Engineer: How does a small helical protein grip a surface that mixes greasy side chains, acidic groups and exposed backbone? That is the problem posed by this site on DNA mismatch repair protein MutS from Acidobacteriota, possibly a single domain of it.

The target sequence is: MTENNENAEVNEFEPIEIEITDTIDLHAFAPQDVKALVKIYLEEAYKKGFKMVRIIHGKGIGVQREIVKKILRETTFVKSFRTADELTGGGSGATIVYFDSDS

The starting 76-residue minibinder is: SEEEEQEAKAKKLLRMISELESEEDAERIRQFLRENPSKKFKKAARKAFKKHGAGLVQLAQKDPQLFTELMSFLRQ

The predicted pose of the binder on its target:
């Protein structure tokens, strides 16, 4: 067991599991932070193996929604996305994202 | 080495974020940032967050204001 340990030399800095979920809420963030956060979230969620995630951007301004959509269109491992409404449980303030399984 | 020391500090920041549960924890993180204003540390932290992006996501979910403060700190 100690040989699993290549982490042993720096092990204490990596043992913390960093939990993310299949949903992220962006409503509190300014547009520039939304851009950075969405890019990071998509990469991390894809690496974690989620097939589908929900991005909550809120209803009020619509600017965040359009920023999110632009990033999704530019992200190669995103297969498709839809603006959610009441039917998807996020209301009009959320976007549902499906990741590309062939990548 | 100097690079290794800055990387260790950046990993400590990541750990502090992963353990964030209270306002007291958030204030400890703010103090850590104030104690490490150097561009060398900021560079190491940016590199660490690129490698471990889930930490930024987790912070944004746990404490949006602190996330905004961290991003501003890293941009300086």
């Amino acid at each position: 067991m100690t040989e699993n340990n290549e982490n042993a030399e720096v092990n204490e800095f990596e043992p913390i599991e960093i939990e993310i979920t299949d949903t992220i809420d962006l409503h509190a963030f300014a547009p520039q932070d939304v851009k950075a956060l969405v890019k990071i979230y998509l990469e991390e969620a894809y690496k974690k193996g989620f097939k589908m995630v929900r991005i909550i951007h809120g209803k009020g301004i619509g600017v965040q929604r359009e920023i999110v959509k632009k990033i999704l269109r530019e992200t190669t491992f995103v297969k498709s996305f839809r603006t959610a409404d009441e039917l998807t449980g996020g209301g009009s303030g959320a976007t549902i994202v499906y990741f590309d399984s062939d990548s | 080495s100097e690079e290794e020391e800055q990387e260790a500090k950046a990993k400590k920041l990541l750990r502090m974020i992963s353990e964030l549960e209270s306002e007291e924890d958030a204030e400890r993180i703010r103090q850590f940032l104030r104690e490490n204003p150097s561009k060398k540390f900021k560079k190491a932290a940016r590199k660490a967050f690129k490698k471990h992006g889930a930490g930024l996501v987790q912070l944004a979910q746990k404490d949006p204001q602190l996330f905004t403060e961290l991003m501003s700190f890293l941009r300086q």

Analyst: Every structure and outcome here comes from computer prediction, with nothing measured experimentally. Each trial changes the incumbent, the best design so far, and is compared with it.

Engineer: The first trial changes binder Arg75 to Met. The arginine touches target Gln32 and forms a salt bridge with Asp33. Does predicted binding go down?

Analyst: Yes, it goes down. Met75 finds no lasting contact, though binder Leu56 gains target Ile40. Losing the charge pair is the likely cost, so Arg75 stays.

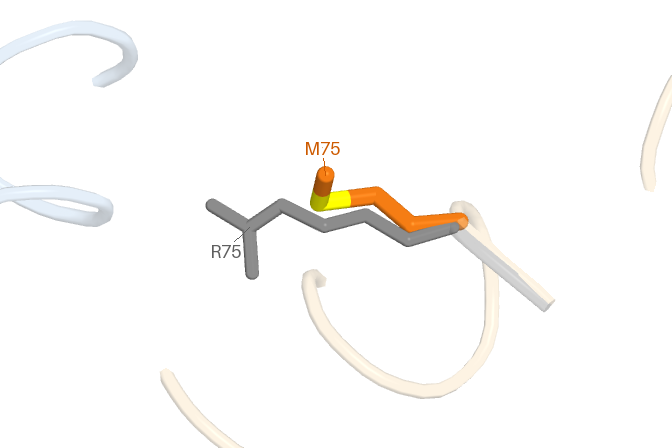
Arg75 to Met, with the old binder laid onto the new pose and no target residue near enough to draw; close-ups show old side chains gray, new ones orange and target residues blue. These views use one predicted model apiece and draw its polar contacts as dashes; only those that persist from model to model count as bonds in the text.

Engineer: Next come binder Gln61 to Arg and Thr68 to Asp. Gln61 hydrogen-bonds to the backbone of target Thr23, while Thr68 grazes Phe29 and Asp33. Is that bad news for binding?

Analyst: Yes, very bad news in the prediction, which cannot settle on a pose. Arginine may fit the backbone poorly, or aspartate may repel target Asp33.

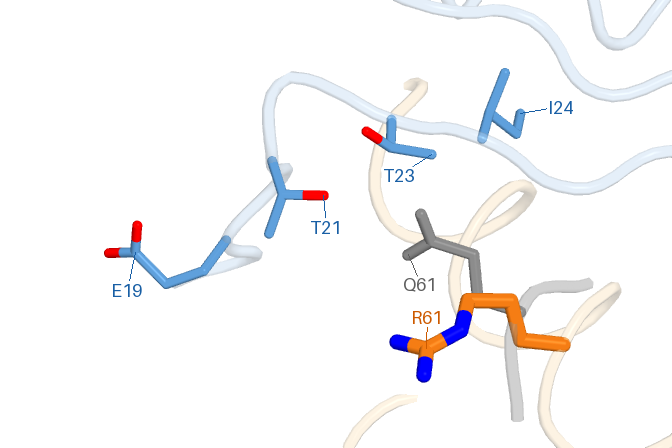
Gln61 to Arg, beside target Glu19, Thr21, Thr23 and Ile24.

Engineer: Take binder Gly53 to His, Ala54 to Tyr and Ala60 to Tyr. Gly53 skims target Ile40 and Glu44, Ala54 meets Ile18 and Glu44, and Ala60 meets Phe29 and Leu37. What happens to the interaction?

Analyst: It loosens greatly in the model, leaving no reliable pose. Rings replacing small residues probably crowd helix 4 off the target, though no single change can be blamed.

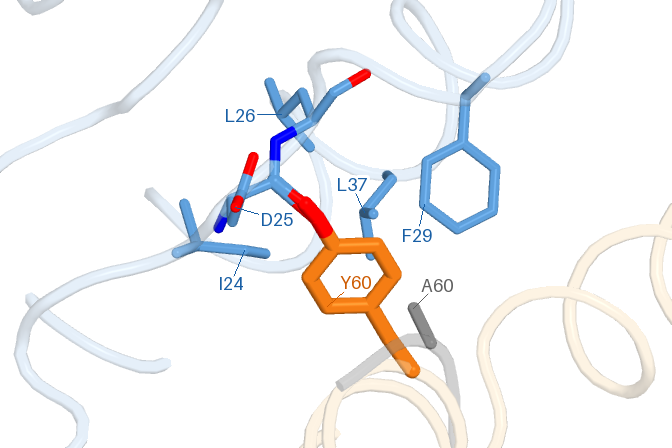
Ala60 to Tyr, near target Ile24, Phe29 and Leu37.

Engineer: Do binder Ala54 to Ile, Leu56 to Asn and Phe67 to Glu bring stronger binding? Ala54 rests on target Ile18 and Glu44, Leu56 brushes Leu37 and Ile40, and Phe67 covers Phe29, Asp33 and Leu37.

Analyst: No, predicted binding weakens sharply, and the placement is uncertain. Glutamate against a greasy patch beside target Asp33 is one plausible cause among these changes.

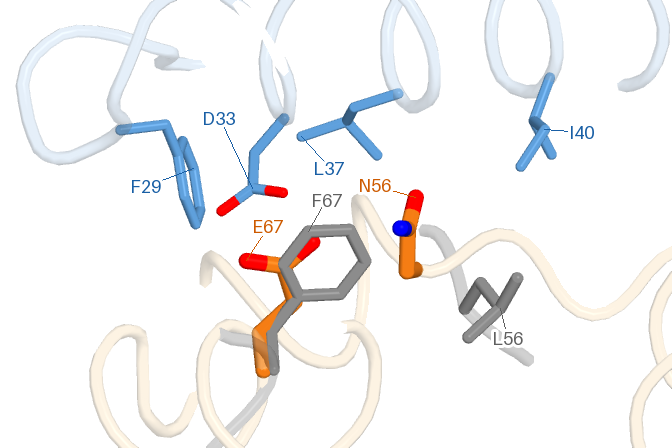
Phe67 to Glu and Leu56 to Asn, laid onto the earlier design's pose, with target Phe29, Asp33, Leu37 and Ile40.

Engineer: Binder Gly55, on helix 4, only grazes target Ile18. Does binding drop with Gly55 to Tyr?

Analyst: No, predicted binding rises greatly, making this the incumbent. Tyr55 lies against target Pro15 and Ile18 and hydrogen-bonds to the Ile16 backbone. Binder Leu14 and His52 also reach Pro15. Tyrosine likely suits this loop because it offers both a nonpolar ring and a polar tip.

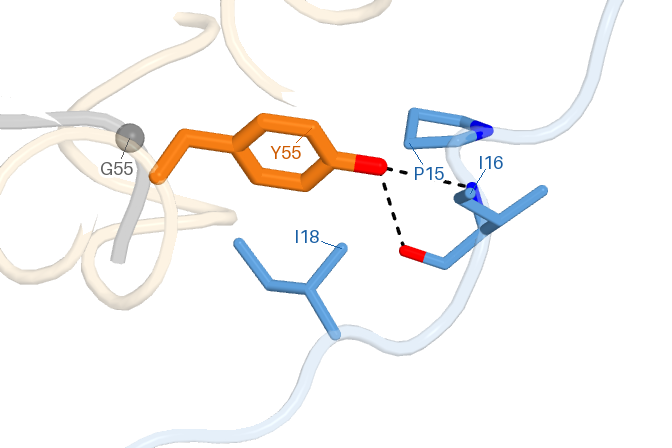
Gly55 to Tyr, with target Pro15, Ile16 and Ile18.

Engineer: Are binder Ala60 to Leu and Thr68 to Asn bad news? Ala60 sits against target Phe29 and Leu37, and Thr68 lightly meets Phe29 and Asp33.

Analyst: Yes, the computed loss is large. Leu60 touches target Ile24 and Phe29, Asn68 touches Phe29, and binder Gln61 gains Ile20 and Thr21. But binder Leu14 and His52 leave target Pro15, and Gly53 loses a backbone hydrogen bond to Glu44. The added bulk may shift the whole binder.

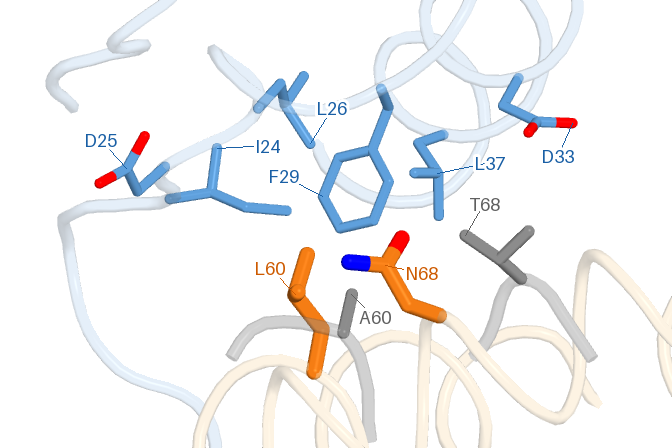
Ala60 to Leu and Thr68 to Asn, near target Ile24, Phe29, Asp33 and Leu37.

Engineer: Say what binder Leu14 to Ile, Tyr55 to His and Gln58 to Glu do. Leu14 touches target Pro15, Tyr55 holds Pro15, Ile18 and the Ile16 backbone, and Gln58 touches Ile18.

Analyst: They loosen the modelled interaction. Ile14 loses contact, while His55 and Glu58 keep only target Ile18. Histidine may be too short to reach the backbone, although its effect is not isolated.

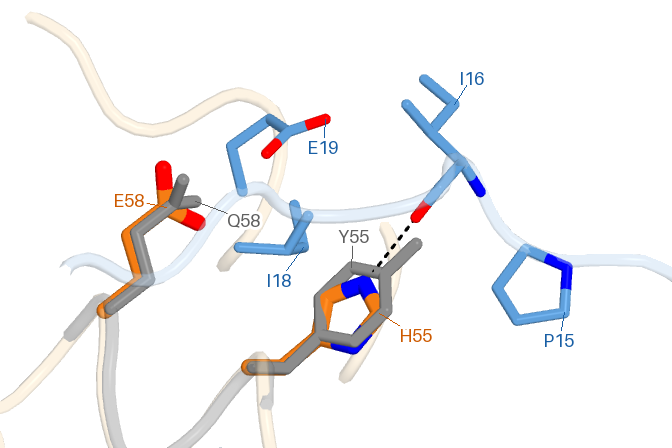
Tyr55 to His and Gln58 to Glu, with target Pro15, Ile16, Ile18 and Glu19.

Engineer: Do binder Ser1 to Ala and Phe67 to Leu strengthen binding? Ser1 has no stable contact, and Phe67 now rests on target Phe29 and Leu37.

Analyst: No, predicted binding roughly matches the incumbent, which stays. Ala1 remains free and Leu67 keeps both partners, though binder Val57 loses target Ile40. Position 67 apparently does not need a ring.

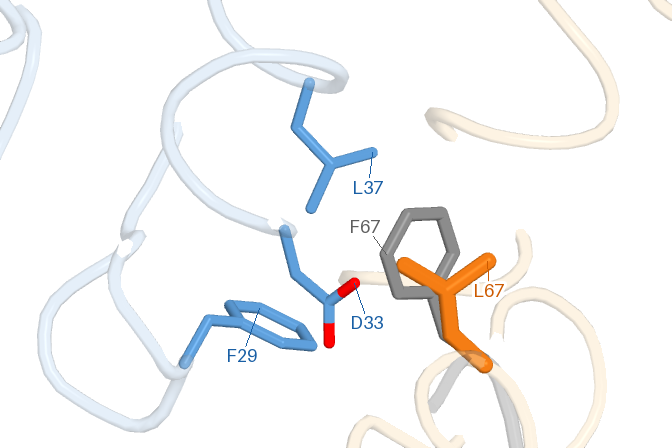
Phe67 to Leu, with target Phe29, Asp33 and Leu37.

Engineer: Now binder Glu19 to Ala and Gln58 to Ala. The glutamate has no regular partner, and Gln58 leans on target Ile18. Does binding fall?

Analyst: No, predicted binding goes up, and both changes carry forward. Ala19 stays clear and Ala58 keeps target Ile18. Binder Val57 gains target Glu44, and Gln61 gains Ile20 and a hydrogen bond to the Thr21 backbone. Binder Leu14 and His52 lose target Pro15, and Gly53 its bond to Glu44. Trial 6 shares much of this shift with the opposite outcome, so contacts alone do not explain the gain. Removing negative charge might help against an acidic target.

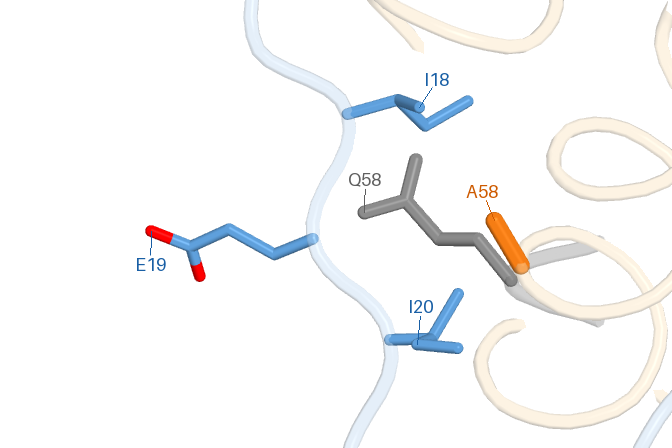
Gln58 to Ala, with target Ile18, Glu19 and Ile20.

Engineer: Are binder Leu56 to Asn, Ala60 to Gly and Met71 to Ile bad news? Leu56 skims target Ile40, Ala60 meets Phe29 and Leu37, and Met71 meets Asp33.

Analyst: Yes, they are predicted to be very damaging, and no trustworthy pose emerges. Lost nonpolar surface and poorer helix formers could both contribute.

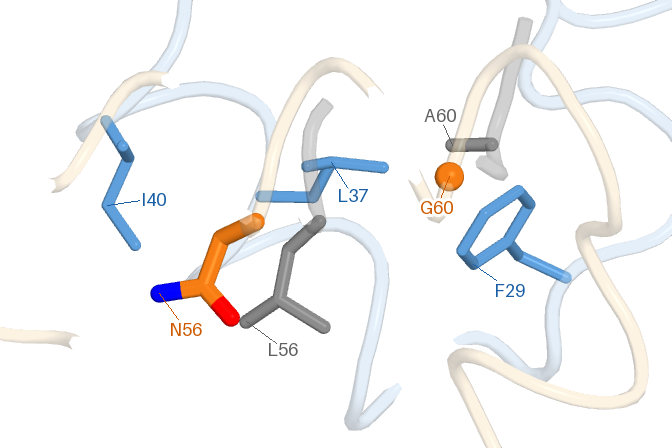
Ala60 to Gly and Leu56 to Asn, with target Phe29, Leu37 and Ile40.

Engineer: What do binder His52 to Tyr, Phe67 to Ala and Thr68 to Ser do? His52, in a loop, brushes target Glu14. Phe67 touches target Phe29, Asp33 and Leu37, and Thr68 grazes Ala28 and Phe29.

Analyst: They tighten the predicted interaction, and all three enter the incumbent. Tyr52 lies on target Phe13 and Pro15, and binder Leu14 also gains Phe13. Ala67 keeps target Phe29, while Ser68 touches Ala28 and Phe29 and hydrogen-bonds to the Ala28 backbone. Binder Met71 reaches target Phe29 and Leu37, perhaps using space that Phe67 vacates. The credit belongs to the set.

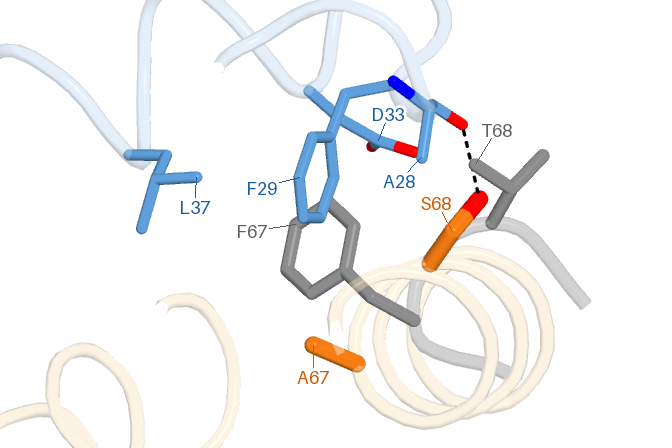
Phe67 to Ala and Thr68 to Ser, with target Ala28, Phe29, Asp33 and Leu37.

Engineer: Binder Gln61 now touches target Ile20 and Thr21, hydrogen-bonding to the Thr21 side chain and the backbones of Thr21 and Thr23. Does Gln61 to Met bind more strongly?

Analyst: No, predicted binding weakens. Met61 settles against target Ile24 and Tyr41, and binder Ser68 loses its bond to target Ala28. Nonpolar packing apparently cannot replace the amide's hydrogen bonds.

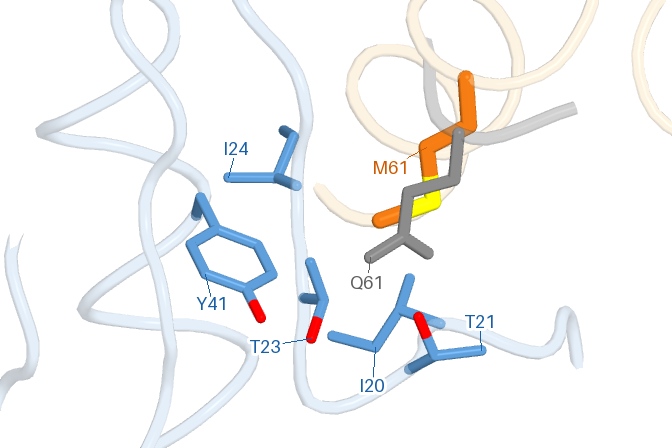
Gln61 to Met, with target Ile20, Thr21, Thr23, Ile24 and Tyr41.

Engineer: Does binding go down after binder Leu14 to Met, Ala58 to Glu and Ala67 to Val? The old residues touch target Phe13, Ile18 and Phe29, respectively.

Analyst: Yes, steeply in the prediction. Met14 loses contact, Glu58 keeps target Ile18, and Val67 adds Leu37. Binder Gln61 trades target Ile20 and Thr21 for the Asp25 backbone. Glu58 may be unwelcome near target Glu19, which would also fit trial 7, but it never appears alone.

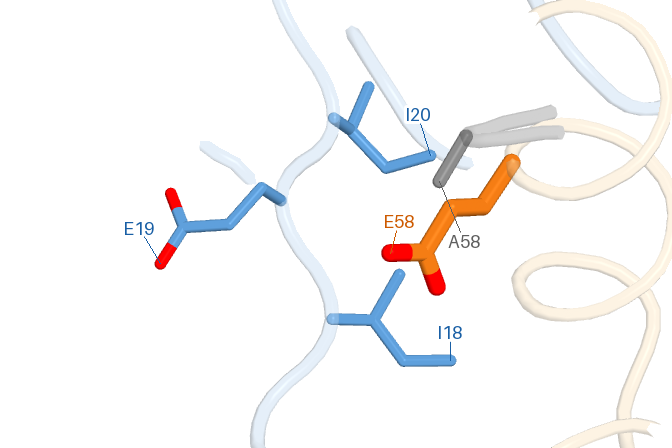
Ala58 to Glu, with target Ile18, Glu19 and Ile20.

Engineer: Are binder Tyr55 to Leu and Gln61 to Asn bad news? Tyr55 holds target Ile18 and the Ile16 backbone, and Gln61 holds Ile20, Thr21 and Thr23.

Analyst: Yes, the modelled loss is large. Leu55 keeps target Ile18 without the hydrogen bond, Asn61 merely skims Thr23 to Asp25, and binder Ser68 loses its bond to Ala28. Leucine lacks a polar tip, and asparagine probably lacks reach.

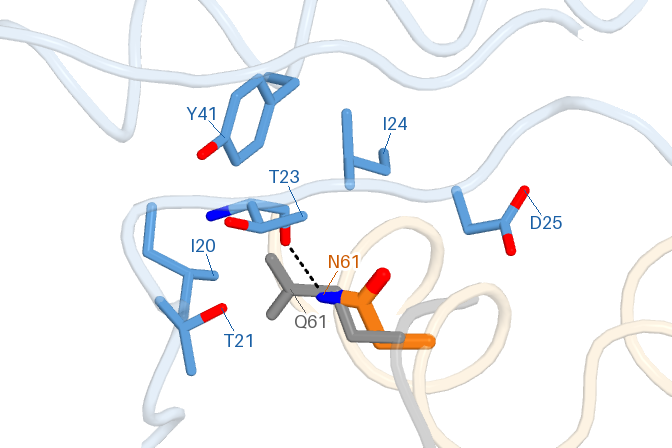
Gln61 to Asn, near target Thr21, Thr23, Ile24 and Asp25.

Engineer: Say what binder Lys11 to Glu, Gln61 to Met and Lys62 to Gln do. Lys11 touches target Phe13, Gln61 bonds to Thr21 and Thr23, and Lys62 has no fixed partner.

Analyst: They loosen the computed interaction. Glu11 keeps target Phe13, Gln62 stays free, and Met61 meets Ile20, Ile24 and Tyr41. The hydrogen bonds from binder positions 61 and 68 vanish, as with Met61 alone, which may be explanation enough.

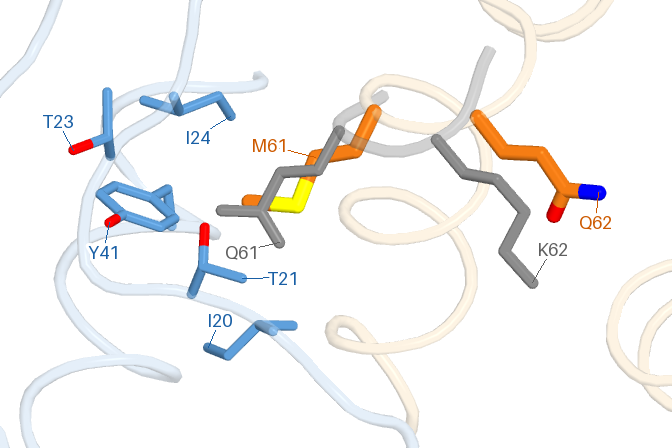
Gln61 to Met and Lys62 to Gln, near target Ile20, Thr21, Thr23, Ile24 and Tyr41.

Engineer: Do binder Glu4 to Lys, Gln61 to Ser and Pro64 to Tyr give stronger binding? Glu4 has no lasting contact, Gln61 bonds to target Thr21 and Thr23, and Pro64 rests on Phe29.

Analyst: No, binding is predicted to weaken. Lys4 and Ser61 hold nothing, while Tyr64 touches target Ala28 and Phe29. Binder Tyr52 loses target Phe13, and Ser68 its bond to Ala28. Serine seems too short to stand in for glutamine.

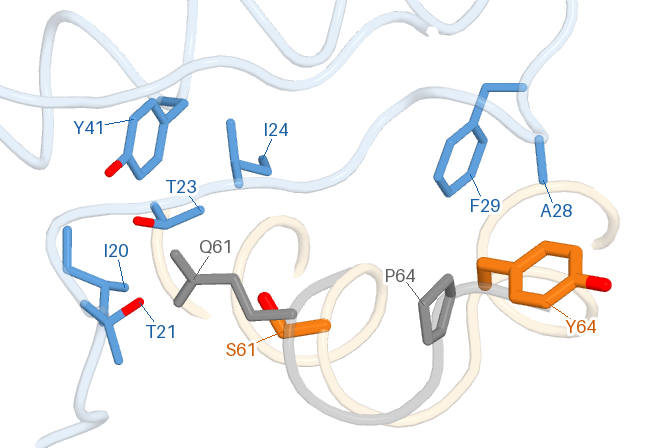
Gln61 to Ser and Pro64 to Tyr, near target Thr21, Thr23, Ala28 and Phe29.

Engineer: Does binding decline with binder Ser1 to Val and Tyr52 to Trp? Ser1 has no steady partner, and Tyr52 touches target Phe13 and Pro15.

Analyst: Yes, predicted binding declines. Val1 stays free, and Trp52 retains only target Pro15. The larger ring probably fits less well beside Phe13.

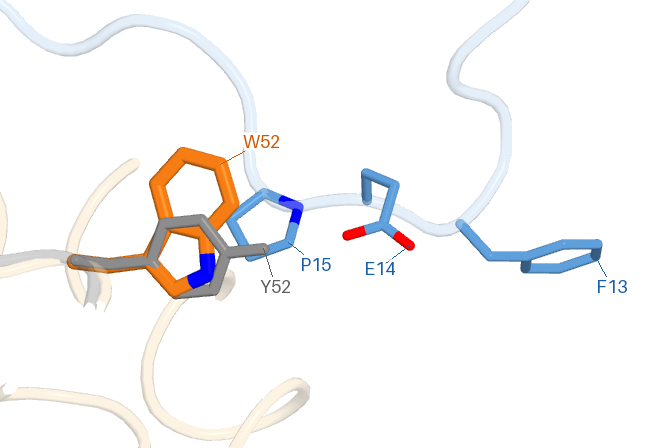
Tyr52 to Trp, with target Phe13, Glu14 and Pro15.

Engineer: Which design comes out best overall?

Analyst: The one from trial 11, with a confidently modelled interface and far stronger predicted binding than the start. It carries Glu19 to Ala, His52 to Tyr, Gly55 to Tyr, Gln58 to Ala, Phe67 to Ala and Thr68 to Ser.

Its sequence is: SEEEEQEAKAKKLLRMISALESEEDAERIRQFLRENPSKKFKKAARKAFKKYGAYLVALAQKDPQLASELMSFLRQ

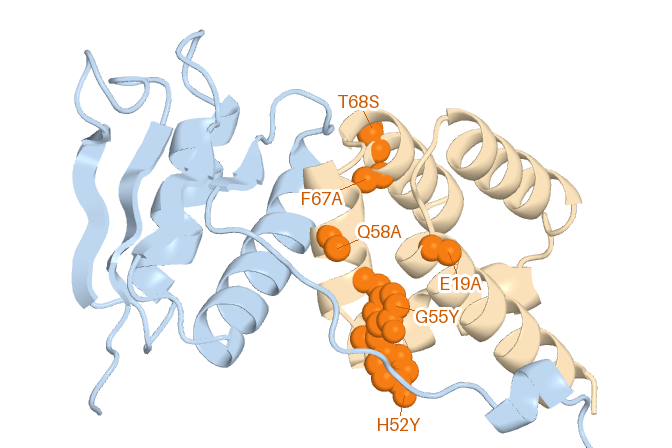
The whole final complex, with the target pale blue, the binder pale orange and side chains that differ from the start as orange spheres.

Engineer: So what does this target want from a binder?

Analyst: The predictions favor nonpolar packing secured by polar groups of the right reach. The clearest cases are binder Tyr55 on target Ile18 and the Ile16 backbone, Gln61 bonding to Thr21 and Thr23, and Arg75 pairing with Asp33. Binder Val57 stays on target Ile20, Ile40 and Tyr41 throughout the final pose's nonpolar centre.

With support only from combined changes, they favor binder Tyr52 and Leu14 around target Phe13, and small Ala67 and Ser68 beside Met71 at target Phe29, along with alanine at binder positions 54, 58 and 60. They disfavor replacing binder Gln61 or Arg75 and, less certainly, adding bulk at 54 or 60, making Leu56 polar, or placing acids at 58, 67 or 68 near the target's own negative charges.